# Mutating a nanobody against a Nocardia puris cupin domain-containing protein

Target sequence: MAAPRRGSAHVCAWRLTVAPGREPDAPHVLDRDEIFMVVAGRLDVCGRVLEAGESAVIPAGEPIAVGNPGDEPAVAHVVIAAGFEATMADGSTMSPPWAR

Starting nanobody, numbered sequentially along the chain: QVQLVESGGGLVQPGGSLRLSCAASGFTIKYYSMGWYRQAPGKQRELVARFSSTRPTSYADSVKGRFTISGDNAKNTVYLQMNSLKPEDTAVYYCNARSLLHGGDDDPGNYWGQGTQVTVSS

Here is the predicted structure of the unmutated complex.
Amino acid sequence: MAAPRRGSAHVCAWRLTVAPGREPDAPHVLDRDEIFMVVAGRLDVCGRVLEAGESAVIPAGEPIAVGNPGDEPAVAHVVIAAGFEATMADGSTMSPPWAR
Amino acid sequence: QVQLVESGGGLVQPGGSLRLSCAASGFTIKYYSMGWYRQAPGKQRELVARFSSTRPTSYADSVKGRFTISGDNAKNTVYLQMNSLKPEDTAVYYCNARSLLHGGDDDPGNYWGQGTQVTVSS
């Protein structure tokens, strides 16, 4: 994991593991671009199914929902600018403490 | 800083009740999937109950009908009401929070408390 409190002042990066068959949650919106780089399995990002070796950018302001339509764990590296804010499905905002 | 603090554990006779509390600070529980896990000595940690705004509340089969998870967003606290306690319920109970942003098992918004001991014995 990379984050400001872990020596990365401007960028967050982490490993995302999504259990098999996970249906996407209600979508959220970020005020920064988010990058998904799939390492293993199949990851559903906003209705696009990414396979190992594939990546996607979800631009700031676009809805994000993540799932796993496969029967194996999906693993991706995720990258986003530090200090981002999320707008949740109910319209409220969240400022993740781990990203600052 | 992020912190989860469990309380309400203790020694209770079979058939008794306990209410566990998990007070959260440094984040708002409304945006998280909140859960209770337990671990008996020599056993693997197991999910007891979990709820969030985006998914139905779930319970382990062994506690269905006896335990109830609930949240109080104003107090930023999650509860586990445990009724009809059995010796098999003896364990350390842990509070867990997972961010709703992506819902992955190793997301950076995955927090654990230190646990509270529940002992059910005569």

Every structure and binding outcome here comes from computation, and none has been measured.

## D107L

Problem: What happens when leucine replaces D107 in the nanobody's CDR3?

Solution: D107L is predicted to be harmful. The aspartate only grazes target W14 and L16, and the mutant cannot be placed reliably on the target, so the contacts leave the loss unexplained. D107 stays.

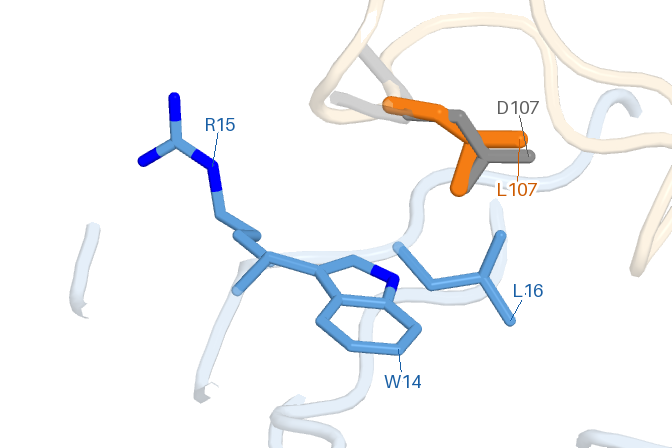
D107L beside target W14, R15 and L16, with the old side chain gray, the new one orange and target residues blue. Dashes in these pictures mark polar contacts in a single prediction; the description keeps to bonds found in a majority of the models.

## G26L

Problem: How does G26L, which adds a side chain in CDR1, compare with the starting design?

Solution: Predicted affinity is about unchanged. Glycine brushes target P97, and leucine finds no lasting contact, so its hydrophobic surface seems to go unused. The mutation is not kept.

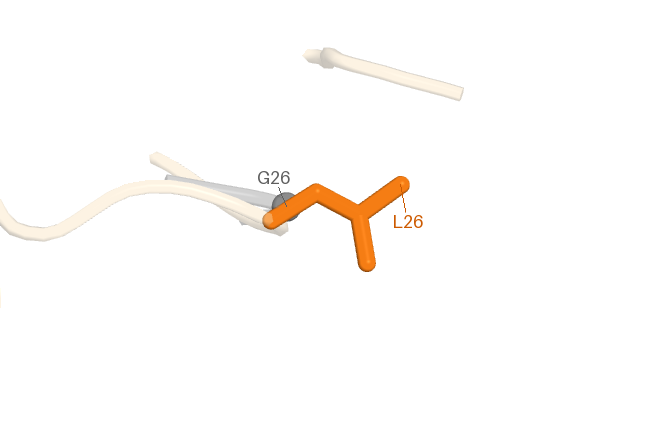
G26L, with the old binder laid onto the new pose and no target residue near enough to draw.

## R55A

Problem: What does shortening R55 to alanine do in CDR2?

Solution: The mutant ranks lower. Arginine forms a salt bridge with target D25 and hydrogen-bonds to the backbone of E23, while lying against the similarly charged R22. Alanine cannot make those polar side-chain contacts, which may be why its pose is uncertain. R55 remains.

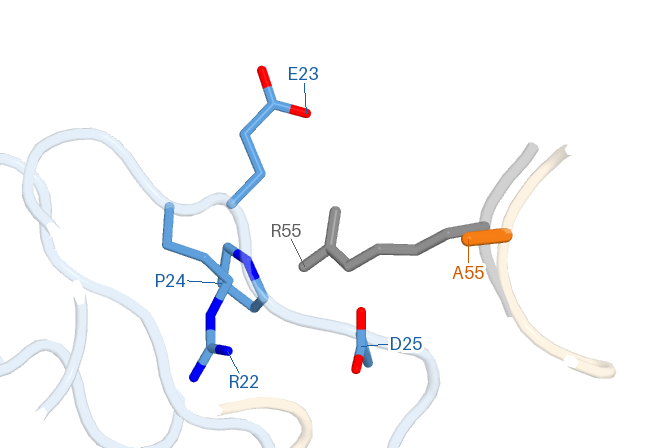
R55A with target R22, E23, P24 and D25.

## Y31H

Problem: How does histidine fare in place of Y31 in CDR1?

Solution: Predicted affinity increases sharply. Tyrosine rests against target M88, S92 and M94, with hydrogen bonds to S92 and the T93 backbone. Histidine keeps both methionine contacts and the S92 bond, while binder S99 gains packing against target W98. The smaller ring may let the loops settle better, though the contacts do not fully explain so large a gain. This becomes the best design so far.

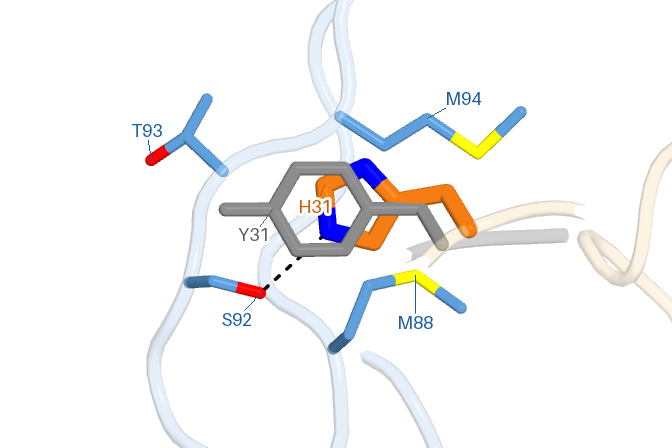
Y31H with target M88, S92, T93 and M94.

## D106V

Problem: With H31 in place, what is the effect of D106V in CDR3?

Solution: It is inferior by the score. Aspartate both touches and hydrogen-bonds to target W14. Valine lies against W14 and W98, but its side chain cannot accept a hydrogen bond, and the added packing apparently does not compensate. D106 stays.

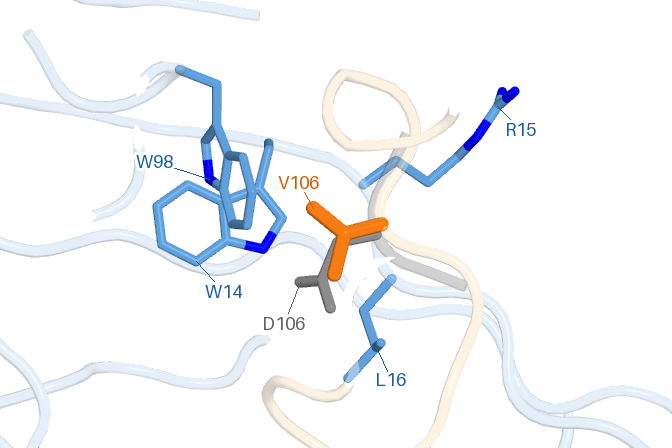
D106V with target W14, R15, L16 and W98.

## P108A

Problem: What follows from exchanging CDR3's P108 for alanine?

Solution: P108A is predicted to be harmless, with no clear gain. Proline touches target M1, W14 and W98. Alanine loses M1 but keeps both tryptophans, and binder D105 picks up contact with target T17. A small nonpolar side chain seems sufficient, but the design continues with proline.

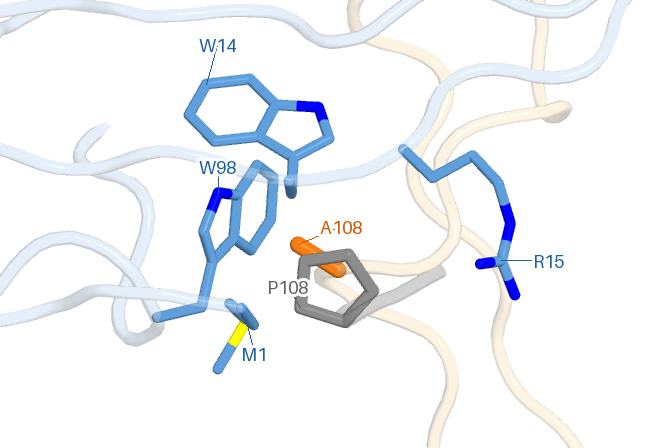
P108A with target M1, W14, R15 and W98.

## Y32S

Problem: How does Y32S in CDR1 compare with the best design so far?

Solution: It ranks far lower. The tyrosine ring leans on target M94, whereas serine has no steady partner. Binder S99 also loses target W98, and binder H102 loses target W14, suggesting that the ring helps support CDR3. Y32 is retained.

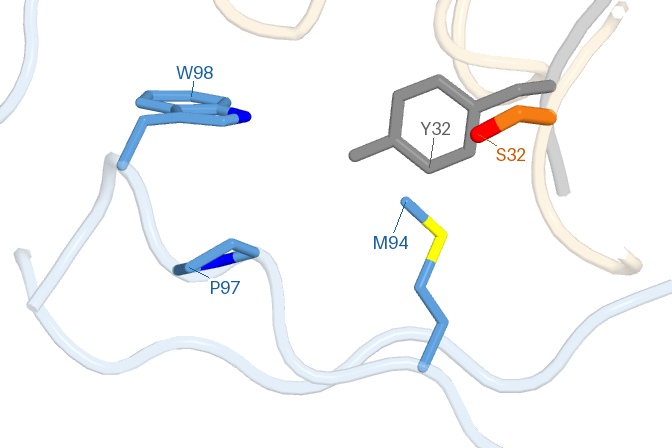
Y32S with target M94, P97 and W98.

## D107E

Problem: What does lengthening D107 to glutamate do in CDR3?

Solution: D107E is predicted to be helpful. In the H31 design, aspartate already engages target R15 through packing, a salt bridge and a backbone-to-backbone hydrogen bond. Glutamate keeps all of these. Its extra methylene may allow a more comfortable charge pairing, although the contacts themselves show no difference. The best design so far now carries Y31H and D107E.

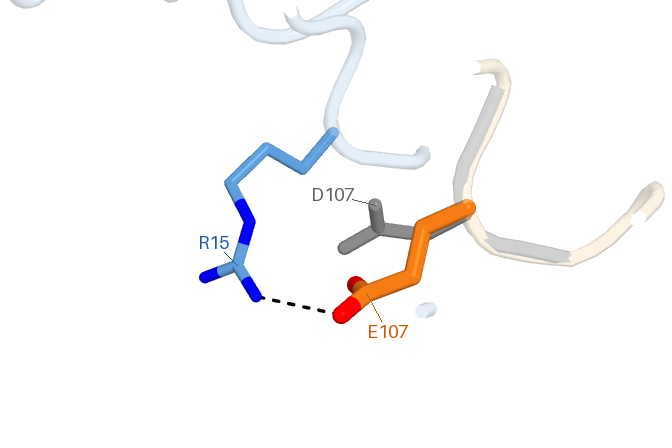
D107E with target R15.

## S99I

Problem: How does isoleucine perform in place of S99 in CDR3?

Solution: Predicted affinity decreases. Serine sits against target W98, while isoleucine contacts M94 and P96 instead. Binder Y32 and L101 both lose M94, and L101 loses its backbone bond to target H28. The branched side chain seems to displace its neighbours, and new CDR2 contacts with target D25 and E23 do not make up for it. S99 stays.

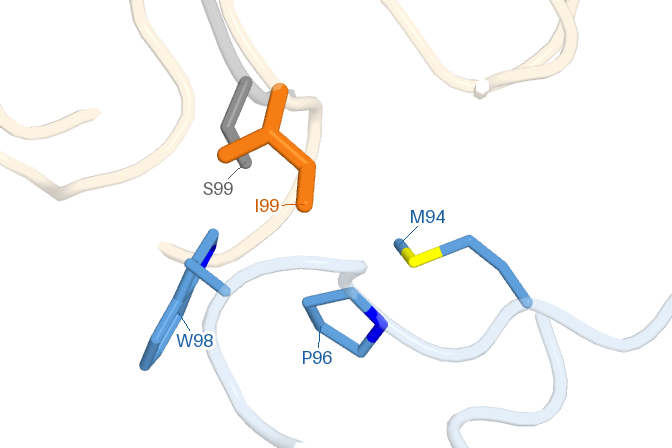
S99I with target M94, P96 and W98.

## L101F

Problem: What happens when CDR3's L101 becomes phenylalanine?

Solution: The mutant is inferior by the score. Leucine nestles against target H28, F84 and M94, with a backbone bond to H28. Phenylalanine keeps these and also reaches W14, L30, A86, P96 and W98, but binder Y32 loses target M94. The ring may crowd the site, so touching more residues need not mean fitting better. Leucine is kept.

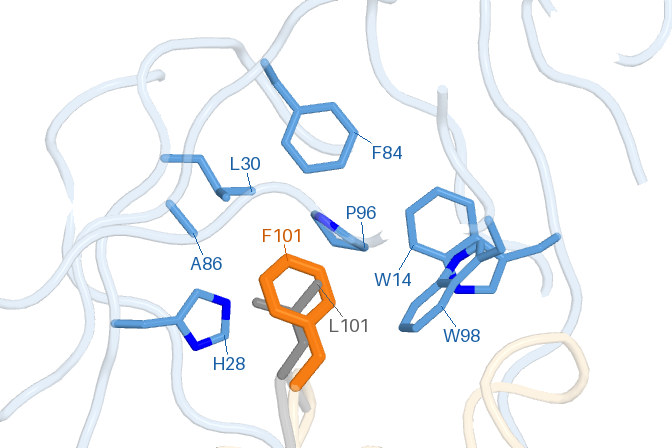
L101F with target W14, H28, L30, F84, A86, P96 and W98.

## G104R

Problem: What is the effect of arginine at G104 in CDR3?

Solution: G104R is predicted to be very harmful. Glycine skims target L16, T17, V18 and R22, and arginine brings a positive charge close to R22. Binder D105 loses its backbone pairing with target T17, and binder D106 trades target W14 for a bond to T17. Repulsion and a distorted loop are plausible causes. G104 remains.

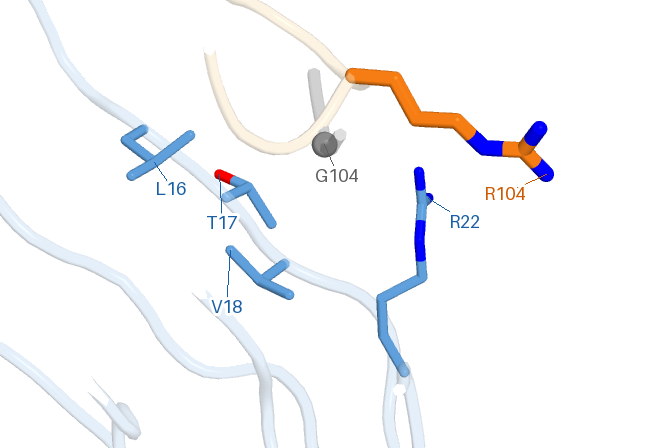
G104R with target L16, T17, V18 and R22.

## L100Y

Problem: How does L100Y in CDR3 fare?

Solution: Predicted affinity decreases steeply. Leucine only brushes target M88, and tyrosine makes similarly faint contact with M88 and D25. The larger changes lie elsewhere: binder S99 loses target W98, and binder D106 moves from target W14 to R15 and T17. Position 100 may therefore matter through loop shape. The mutation is dropped.

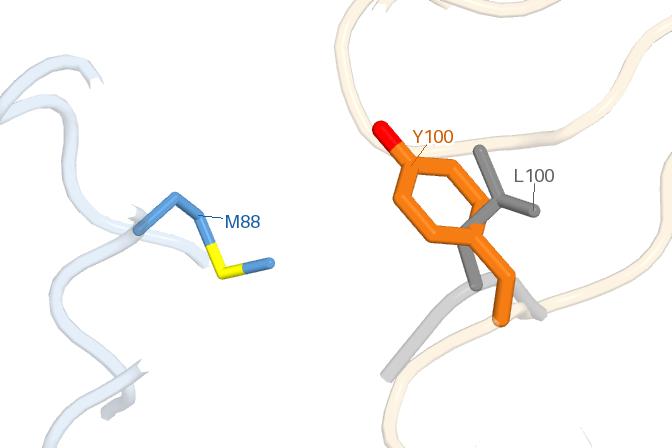
L100Y with target M88.

## G103Y

Problem: What does tyrosine do in place of G103 in CDR3?

Solution: It ranks lower. Glycine's backbone hydrogen-bonds to target R22. Tyrosine preserves that bond, adds one to H28 and packs against L16, H28, F36 and V66. However, binder H102 loses target L16 and its bond to E34, and binder L101 loses its backbone bond to target H28. The ring appears to compete with its neighbours. G103 stays.

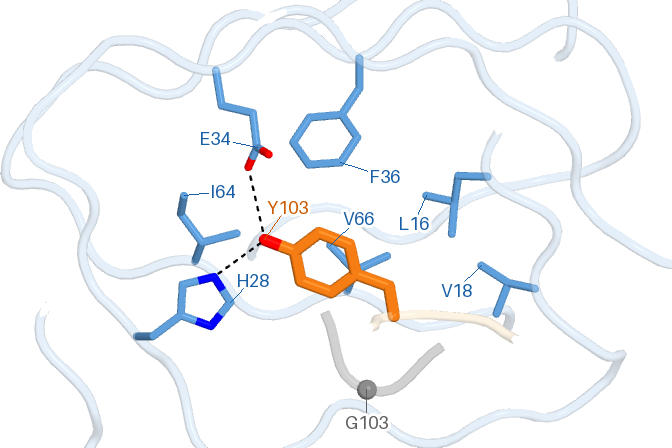
G103Y with target L16, V18, H28, E34, F36, I64 and V66.

## P108R

Problem: How does arginine compare with proline at CDR3 position 108?

Solution: P108R is far inferior by the score. Arginine retains proline's contacts with target W14 and W98, but loses M1 and approaches the positive R6. Binder E107 loses its backbone bond to target R15, and binder S99 loses target W98. Since alanine was tolerated, charge or bulk is a likelier cause than the missing proline ring. P108 is retained.

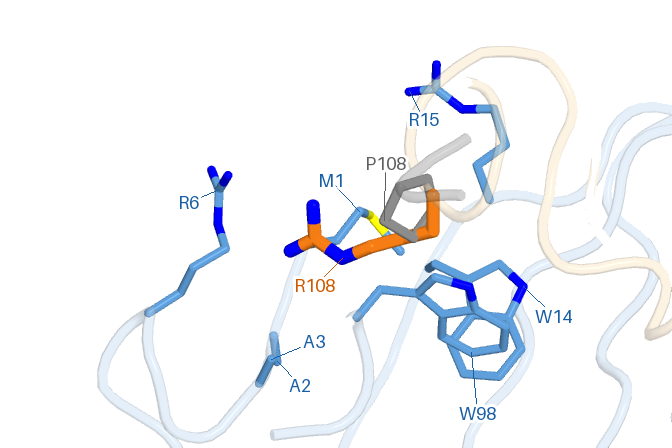
P108R with target M1, A2, A3, R6, W14, R15 and W98.

## R55Y

Problem: What comes of R55Y in CDR2?

Solution: The mutant ranks about level with the best design so far. A hydrogen bond to target D25 replaces the salt bridge, and the positive charge near target R22 disappears, changes that may offset each other. Together with R55A, this suggests that reaching D25 matters more than carrying a charge. The design keeps arginine.

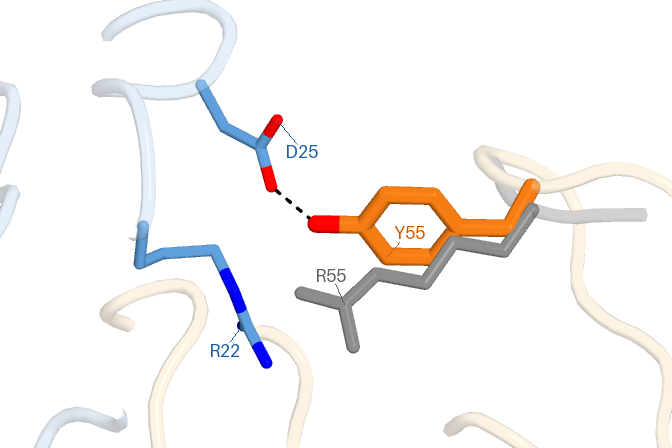
R55Y with target R22 and D25.

## G103W

Problem: How does tryptophan fare at CDR3's G103?

Solution: G103W is predicted to be harmful. It keeps glycine's backbone bond to target R22 and spreads across L16, D25, H28, A65 and V66. Yet binder L101 loses target F84 and its bond to H28, and binder H102 loses target L16. As with tyrosine, the ring seems to gain contacts at its neighbours' expense. Glycine remains.

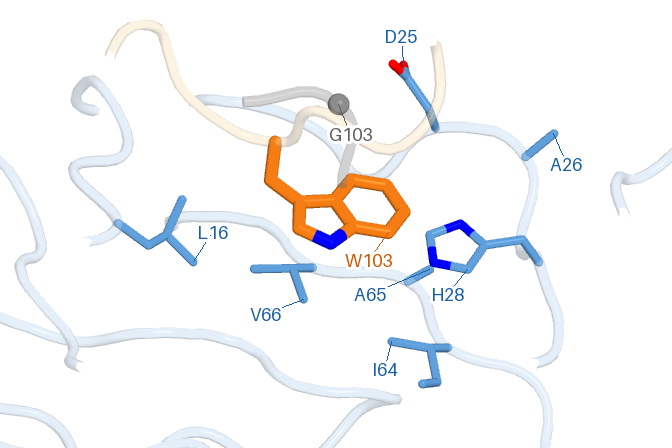
G103W with target L16, D25, A26, H28, I64, A65 and V66.

## H31Y

Problem: With E107 present, what does returning CDR1's H31 to tyrosine do?

Solution: Predicted affinity decreases. Tyrosine keeps histidine's contacts with target M88 and M94 and its bond to S92, and adds packing on S92 and T93. Elsewhere, binder E107 loses its salt bridge to target R15, perhaps because the larger ring shifts the pose. Histidine is favored in both backgrounds and stays.

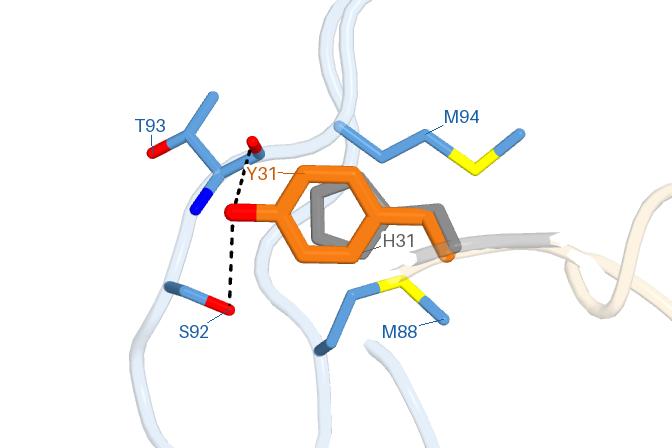
H31Y with target M88, S92, T93 and M94.

## S99V

Problem: What is the effect of valine at S99 in CDR3?

Solution: The mutant ranks lower. Valine exchanges serine's contact with target W98 for M94, which binder Y32 and L101 both lose, as they did with isoleucine. Binder D106 also swaps its bond to target W14 for a salt bridge with R15. Even this smaller branched residue seems to intrude, so S99 is kept.

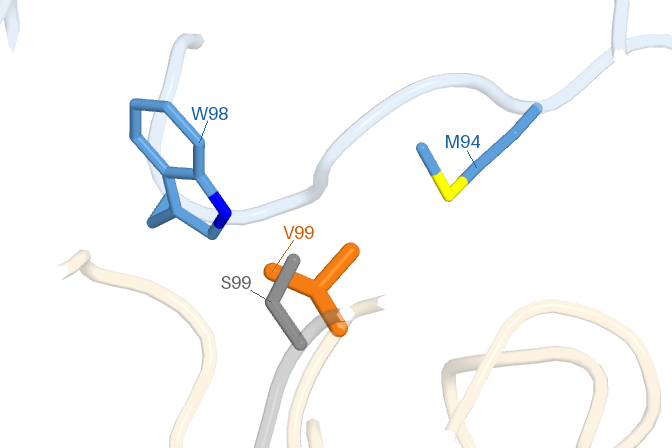
S99V with target M94 and W98.

## What this target wants from a binder

The best design overall carries Y31H and D107E. It ranks far above the start and has a confidently predicted interface.

Final sequence: QVQLVESGGGLVQPGGSLRLSCAASGFTIKHYSMGWYRQAPGKQRELVARFSSTRPTSYADSVKGRFTISGDNAKNTVYLQMNSLKPEDTAVYYCNARSLLHGGDDEPGNYWGQGTQVTVSS

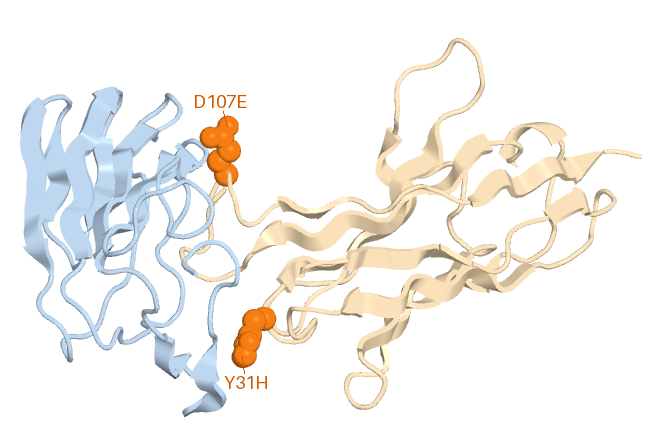
The final complex, with the target pale blue, the binder pale orange and the side chains changed by Y31H and D107E as orange spheres.

In CDR1, the predictions favor histidine at binder position 31, against target M88, S92 and M94, and tyrosine at 32, against M94. In CDR2, they favor a side chain at 55 that can bond to target D25, whether arginine or tyrosine. Binder V2 against target P97 and the salt bridge from binder K30 to target D90 also persist, though neither was varied.

CDR3 supplies most of the modelled interface. Binder L101 fits against target H28, F84 and M94, while the unvaried H102 meets target W14, L16, F36 and E34. The unvaried D105 pairs with the backbone of target T17. The predictions favor a hydrogen-bond acceptor at 106 for target W14, glutamate at 107 for target R15, and proline or alanine at 108 against target W14 and W98.

They also favor keeping serine at 99, leucine at 100 and glycine at 103 and 104. Avoid branched hydrophobic residues at 99, large rings at 100, 101 and 103, and arginine at 104 or 108, where it approaches the target's own arginines. Here, added bulk often gains contacts while disturbing those of its neighbours, and predicted affinity falls.